The target is a toxin Cry1Ac domain D-VI-related protein from Enterococcus hirae, possibly a single domain of it.

Target sequence: LESTNSVDSAVQNAVEAVEAVNNLFTDNTYTTLSPNTTTETIKEARTLILKAVGKCDIVHLSNLCKKAESLLALSVHL

Starting nanobody, numbered sequentially along the chain: QVQLVESGGGLVQAGGSLRLSCAASGRISSDYSFGWFRQAPGKEREIVGAISLYYDSTYYADSVRGRVTISRDYAQNTVYLQMNSLKPEDTAVYYCAAVQYRGIARLRRPEKVAYWGQGTQVTVSS

The two are predicted to dock like this:
């Protein structure tokens, strides 16, 4: 039997993934990277997406991680 | 550049209540999140709950859910932990924590916390 805690944990995994992806950017326009964003924070976000399979929009979140990787590569050349 | 000072701890009988305060000073913005942690003797520091200033949302650990409330005072940069129906197993040092992060998930990982207070002792007698 699933408990209330089990349901809360699944919801929390989805929340964690979305938060990690959103914090890669300064806001939810997803146009500018947060100053704290690194290859490591992007890898962490990707890991969290995998933990939330079935509870989050994996394609959308993974595309945002890909965008963050692209933007990070551009910032190195500035 | 952020300092956290906890207060409000003490001795209370089982079934009683306490309100802890965390006064934050320094450069605080709406993209900060605050948490309360506790550490009982011989145990690992564990999250009690958290509040995101950005989303104005809260999280509570299963062990305290329904017995605690986290709130904030915007005017004084203070975060509160109201604890009710206290049990002897709630005895611990309680710590305020903070991180510049929109949302609470980072606070569930103590190694990701950016700022810690010094702690305040809560003792619940049976």
């Amino acid at each position: 039997l699933e408990s209330t805690n089990s349901v809360d944990s699944a919801v929390q995994n989805a929340v964690e993934a979305v938060e990690a992806v959103n914090n890669l950017f300064t806001d939810n326009t997803y146009t500018t990277l947060s100053p704290n964003t690194t290859t490591e924070t992007i890898k962490e976000a990707r890991t969290l997406i995998l933990k939330a399979v079935g509870k989050c929009d994996i394609v959308h979140l993974s595309n945002l991680c890909k965008k963050a990787e692209s933007l990070l590569a551009l910032s190195v050349h500035l | 550049q952020v300092q956290l000072v906890e207060s409000g701890g003490g001795l209370v009988q089982a079934g009683g209540s306490l309100r802890l305060s965390c006064a934050a000073s320094g450069r605080i913005s709406s993209d900060y999140s605050f948490g309360w942690f506790r550490q009982a003797p011989g145990k690992e520091r564990e999250i009690v709950g958290a509040i995101s200033l950005y989303y104005d949302s809260t999280y509570y650990a299963d062990s305290v859910r329904g017995r605690v409330t986290i709130s904030r005072d915007y005017a004084q940069n203070t975060v509160y932990l109201q604890m009710n129906s206290l049990k002897p197993e709630d005895t611990a040092v309680y710590y305020c924590a903070a991180v510049q992060y929109r949302g609470i998930a980072r606070l569930r990982r103590p190694e990701k916390v950016a700022y810690w207070g010094q702690g305040t002792q809560v003792t619940v007698s049976s």

All structures and binding outcomes here are predicted from computer models of the complex, not measured.

Does Tyr101His, in the binder's CDR3 loop, push predicted affinity up or down?

Result: Down, sharply. The parent's Tyr101 rests against the target's helical Glu19 and Asn23 and hydrogen-bonds to the backbone of Ala20. With histidine, the binder cannot be placed reliably, perhaps because the shorter side chain cannot do both jobs.

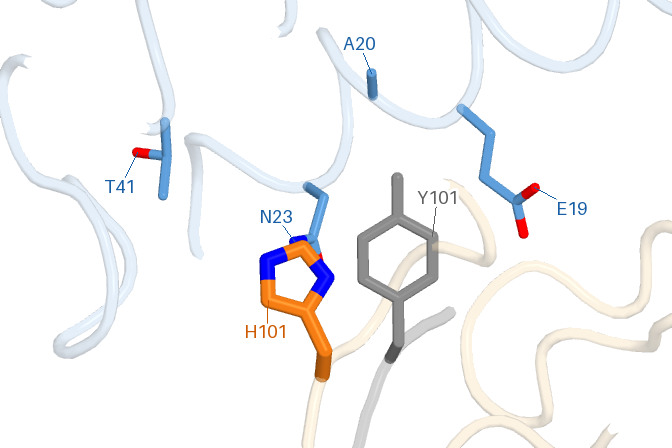
Tyr101His beside target Glu19, Ala20 and Asn23, with the old side chain gray, the new one orange and target residues blue. Here and below, any dashes link polar atoms that lie close in one sampled model; the text goes by what most predictions agree on, which may be fewer bonds.

Would Arg102Gly with Gly103Asn, both in CDR3, make a stronger or weaker candidate?

Result: Much weaker, the models suggest, with no dependable binding position. Arg102 hydrogen-bonds to the target's backbone at Asn22 and Phe25, while Gly103 only grazes Glu19. Glycine has no side chain to replace those bonds, though either mutation could be responsible.

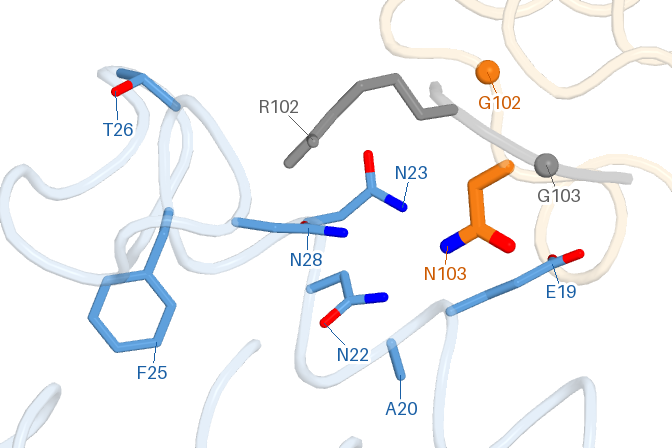
Arg102Gly and Gly103Asn, overlaid on the parent's pose, near target Glu19, Asn22, Asn23 and Phe25.

How does Tyr55Pro, in CDR2, change predicted affinity?

Result: It probably raises it, and this candidate becomes the parent. Tyr55 only brushes the target's Asn22, and proline makes no lasting contact. The binder's Arg102 gains a hydrogen bond to target Asn28, so the benefit may be indirect, perhaps through a stiffer CDR2.

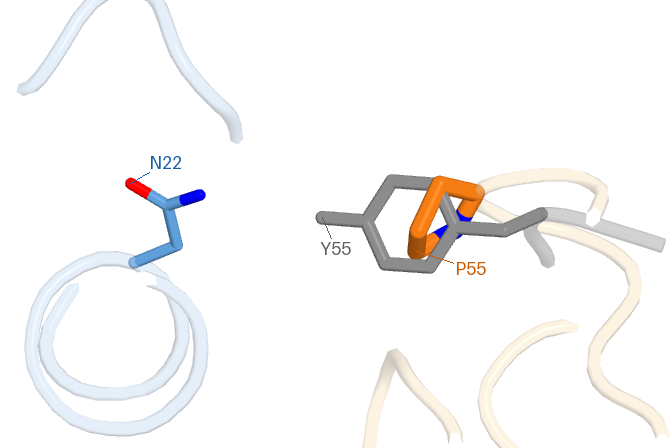
Tyr55Pro near target Asn22.

How does the CDR3 candidate Ala105Ser bind compared with the parent?

Result: More tightly, by prediction, so it is carried forward. Serine keeps alanine's packing against target Glu16 and its backbone hydrogen bond to Glu19. Its small hydroxyl adds a bond to Glu19, which plausibly outweighs the lost salt bridge between binder Arg106 and target Glu44.

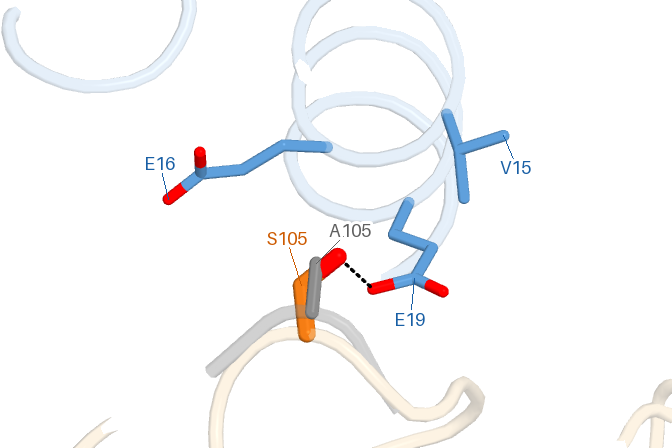
Ala105Ser beside target Val15, Glu16 and Glu19.

How does predicted binding shift, if at all, with Tyr101Ser?

Result: Far downward. Serine hydrogen-bonds to target Asn23 but gives up tyrosine's packing and its bond to Ala20. The binder repositions, and Arg102 loses its bond to target Phe25. New bonds from binder Asp31 and Gln100 to target Asn36 apparently cannot compensate.

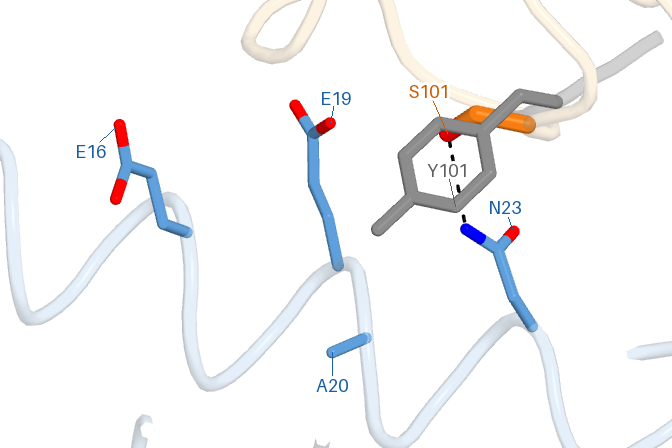
Tyr101Ser beside target Glu19, Ala20 and Asn23.

Do the CDR2 mutations Tyr54Arg and Tyr59Trp push predicted affinity up or down?

Result: Neither direction, it seems, so the parent stays. Tyr54 skims the target's Asp27 and Asn28, and arginine finds no stable partner. At 59, either ring only brushes target Gln12. Little contact is lost or gained.

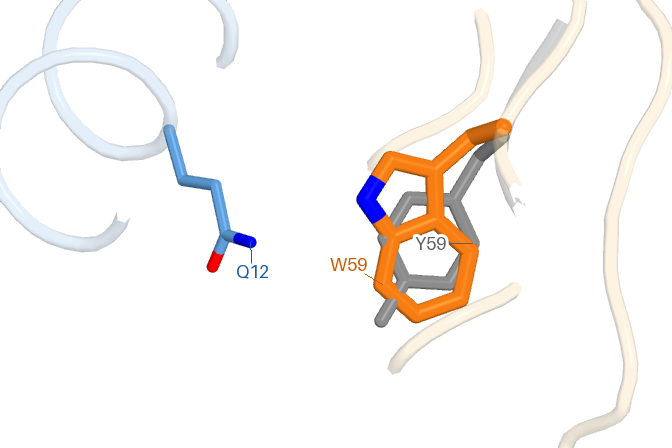
Tyr59Trp near target Gln12.

Would Tyr101Ile make a stronger or weaker candidate?

Result: Far weaker, in the prediction. Isoleucine still leans on target Asn23, but the Glu19 packing and Ala20 hydrogen bond disappear. Hydrophobic bulk alone seems insufficient here.

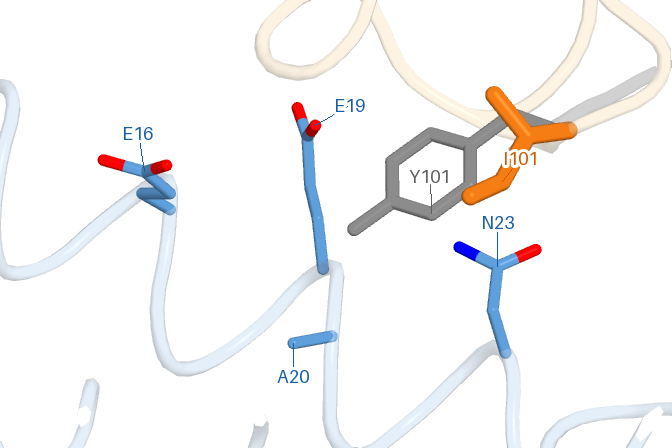
Tyr101Ile beside target Glu19, Ala20 and Asn23.

How do Tyr54Ser in CDR2 and Ile104Tyr in CDR3 change predicted affinity?

Result: They probably raise it, and both pass into the new parent. Ser54 makes no lasting contact. Tyr104 keeps isoleucine's backbone bond to target Glu19, lays its ring against Gln12 and Val15, and hydrogen-bonds to Gln12. Binder Tyr59 also settles against Gln12, while Arg108 loses its hydrogen bond there. The contacts point toward Tyr104, but neither mutation is tested alone.

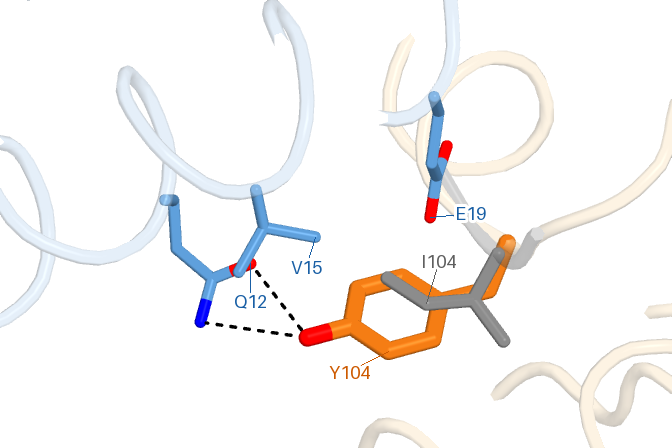
Ile104Tyr beside target Gln12, Val15 and Glu19.

How does the candidate with Tyr101Asp and Tyr104Asn bind compared with the parent?

Result: Much more weakly, by prediction, and its placement is uncertain. Both rings that lay along the target helix are gone, and aspartate may be repelled by Glu19. The two effects cannot be separated.

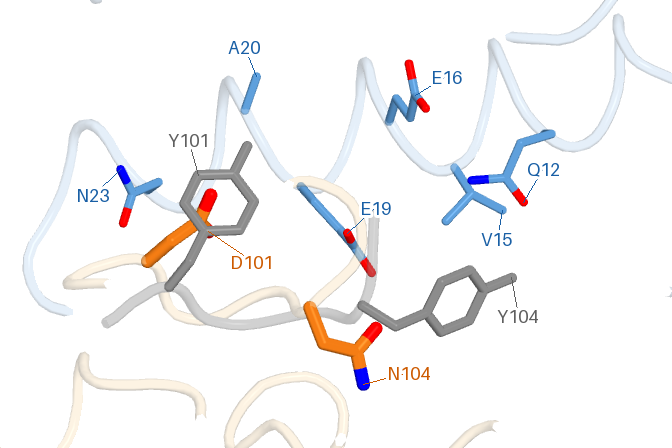
Tyr101Asp and Tyr104Asn near target Gln12, Val15, Glu19 and Asn23.

How does predicted binding shift, if at all, with Arg102Tyr?

Result: Steeply downward, with no trustworthy pose. Arginine lies against target Asn23 and reaches the backbone of Asn22 and Phe25, where a helix gives way to a loop. Tyrosine probably cannot mimic its flexible reach and multiple hydrogen-bond donors.

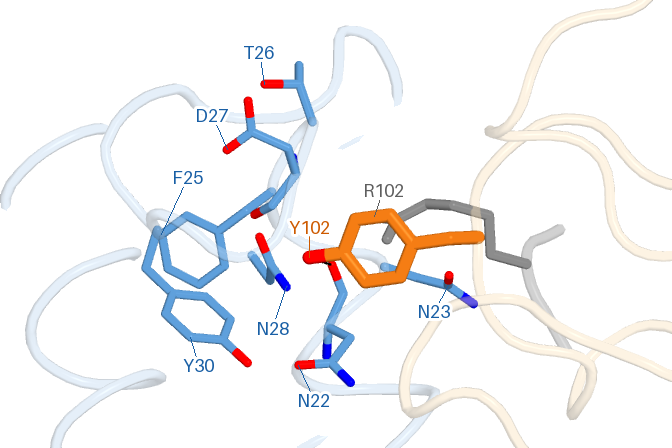
Arg102Tyr near target Asn22, Asn23 and Phe25.

Do Gly103Leu and Arg109Ser, both in CDR3, push predicted affinity up or down?

Result: Far down, and the models settle on no clear pose. The parent's Arg109 forms a salt bridge with target Glu16, though it also sits near the like-charged Lys51. Serine cannot make that bridge, and leucine may crowd the loop at 103. Either could explain the drop.

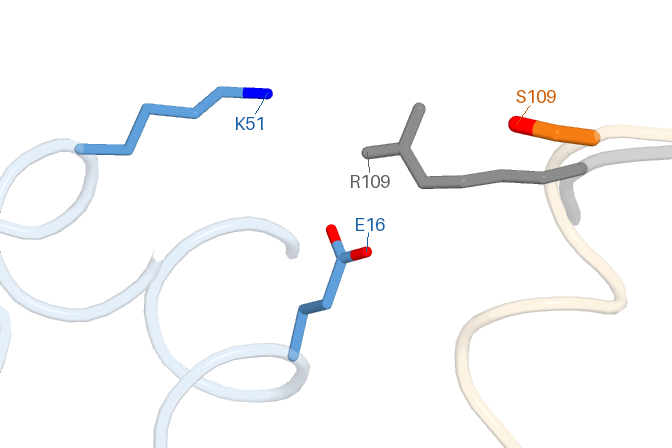
Arg109Ser, overlaid on the parent's pose, near target Glu16 and Lys51.

Would Ser105Arg make a stronger or weaker candidate?

Result: Weaker, the models suggest. Arginine forms a salt bridge with target Glu19, hydrogen-bonds to Gln12 and lies against Val15, Glu16 and Glu19. However, serine's backbone bond to Glu19 goes, and binder Tyr59 and Tyr104 lose their hold on Gln12. The long side chain seems to gain contacts at its neighbors' expense.

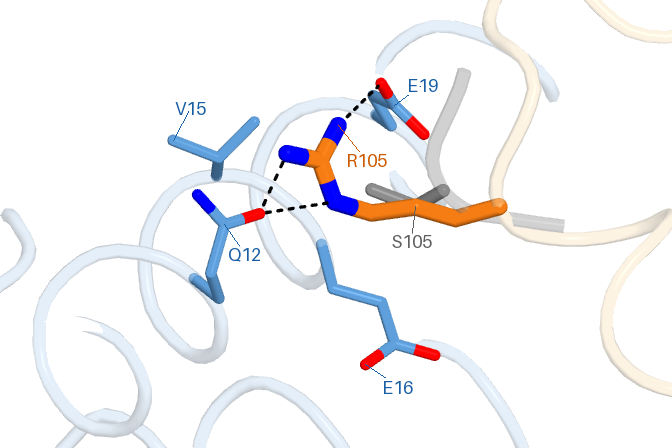
Ser105Arg beside target Gln12, Val15, Glu16 and Glu19.

How does Tyr101Ser change predicted affinity now that the parent carries Ser54 and Tyr104?

Result: It probably lowers it greatly. Serine again bonds only to target Asn23, and the binder moves. Tyr104 loses its hydrogen bond to target Gln12 and Tyr59 its packing there, suggesting that Tyr101 helps position the wider interface.

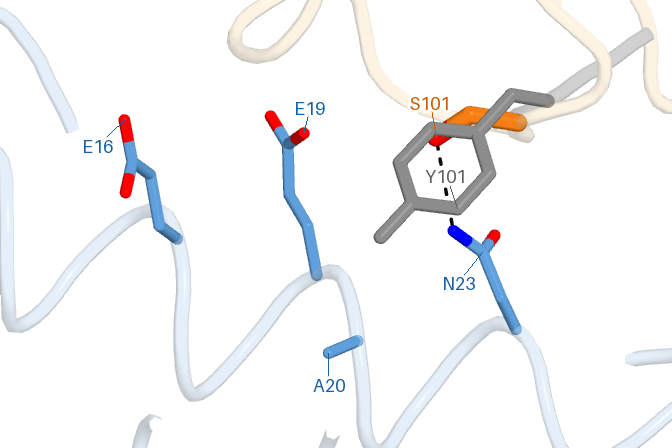
Tyr101Ser beside target Glu16, Glu19, Ala20 and Asn23.

How does the CDR3 candidate Gln100Asn bind compared with the parent?

Result: About equally, by prediction, and the parent is retained. Glutamine barely reaches target Asn36, so shortening it and losing that touch appears to cost little.

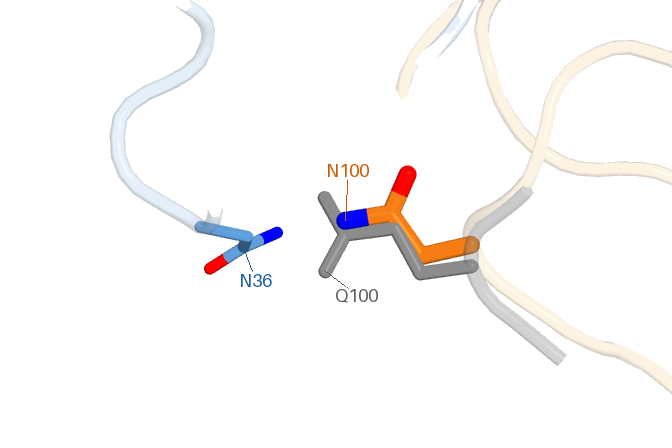
Gln100Asn near target Asn36.

How does predicted binding shift, if at all, with Tyr59Leu and Tyr101Val?

Result: Far downward. Leu59 loses tyrosine's packing against target Gln12, and Val101 merely grazes Asn23. The binder shifts, and Tyr104 lets go of target Gln12 and Val15. This resembles other losses of Tyr101, so Leu59's share is unknown.

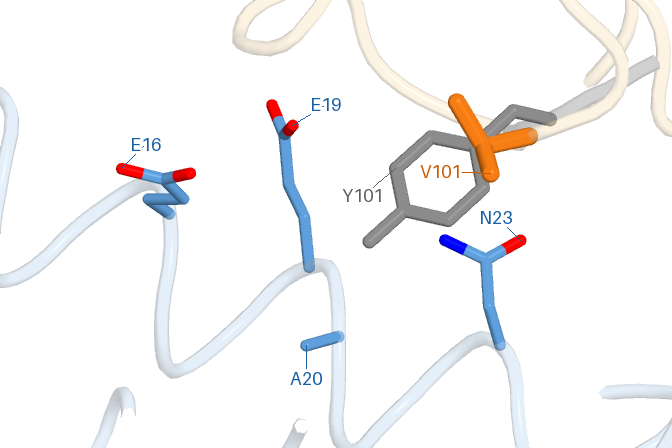
Tyr101Val beside target Glu19, Ala20 and Asn23.

Does Gly103Tyr push predicted affinity up or down?

Result: Down, by a wide margin. Where glycine hardly meets the target, tyrosine presses against Glu19 and Asn22 and hydrogen-bonds to Asn22. Yet the binder is displaced, and its Tyr59 and Tyr104 lose target Gln12. Glycine's small size or backbone freedom may be what lets the loop sit as it does in the parent.

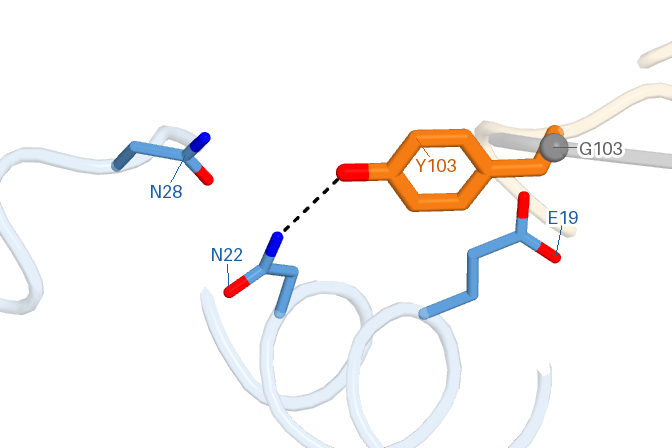
Gly103Tyr beside target Glu19, Asn22 and Asn28.

Would Tyr101Arg with Gly103Arg make a stronger or weaker candidate?

Result: Much weaker, the models suggest, with no reliable placement. Positive charge might seem to suit target Glu19, but the pair removes both the packed ring and the compact glycine, and either loss may suffice.

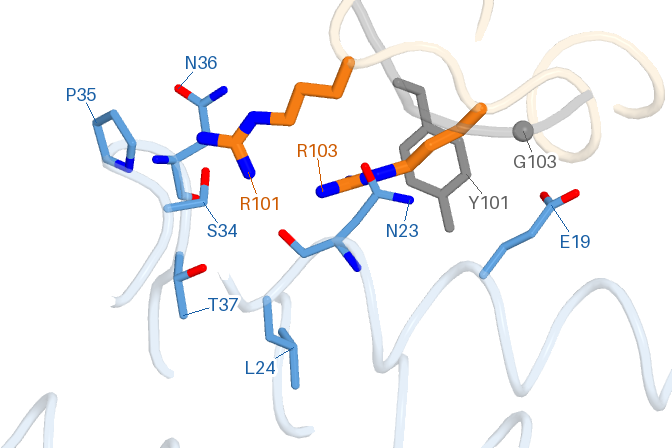
Tyr101Arg and Gly103Arg, overlaid on the parent's pose, near target Glu19, Asn23 and Asn36.

How do Tyr101Glu and Gly103Phe change predicted affinity?

Result: They probably lower it severely, and the pose is again unresolved. Glutamate replaces the ring beside the target's acidic Glu19, while phenylalanine adds bulk at 103. Repulsion and crowding are both plausible causes.

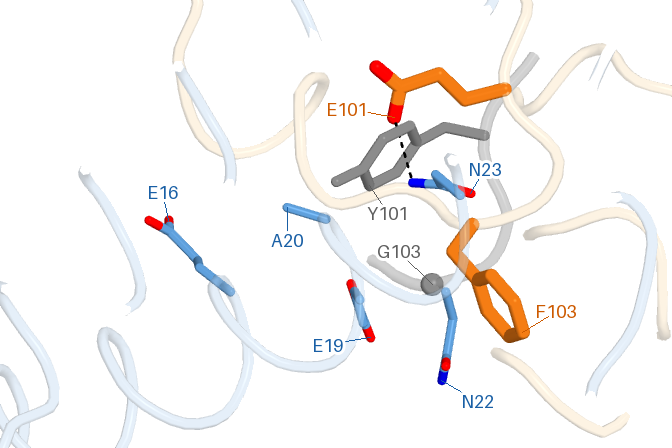
Tyr101Glu and Gly103Phe near target Glu19, Ala20, Asn22 and Asn23.

The best design overall carries Tyr54Ser, Tyr55Pro, Ile104Tyr and Ala105Ser. It is predicted to bind far better than the starting nanobody, with moderate confidence in the modeled interface.

Final sequence: QVQLVESGGGLVQAGGSLRLSCAASGRISSDYSFGWFRQAPGKEREIVGAISLSPDSTYYADSVRGRVTISRDYAQNTVYLQMNSLKPEDTAVYYCAAVQYRGYSRLRRPEKVAYWGQGTQVTVSS

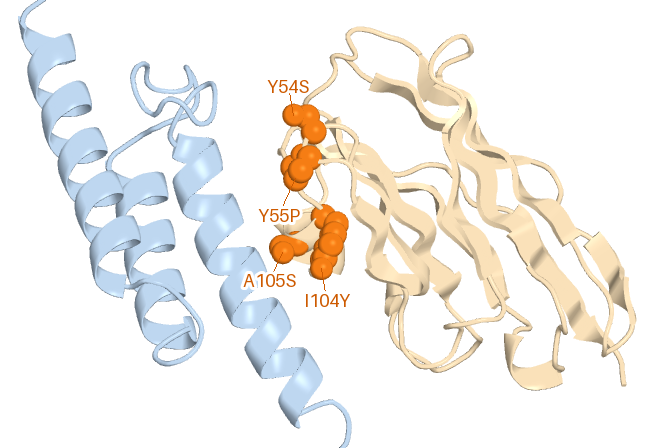
The final complex, with the target pale blue, the binder pale orange and side chains that differ from the start as orange spheres.

For this target, the predictions favor a CDR3 lying along the helix from Gln12 to Asn23. The binder's core is Tyr101, Arg102 and Gly103: a hydroxyl-bearing ring for target Glu19, Ala20 and Asn23, a long hydrogen-bond donor for the Asn22 and Phe25 backbone, and then no side chain at all. Every candidate that alters this trio fares far worse.

The favored design also has tyrosine at 104 against target Gln12 and Val15, supported by binder Tyr59 and Arg108 at Gln12, and a small hydroxyl at 105 for Glu19. Binder Arg109 and Lys112 pair with target Glu16 and Glu44, though neither is tested alone. Binder positions 54, 55 and 100 appear more tolerant, with proline preferred over tyrosine at 55.

The predictions argue against replacing Tyr101 or Arg102 and against adding bulk at 103 or 105, where new contacts come at the cost of the hold on target Gln12.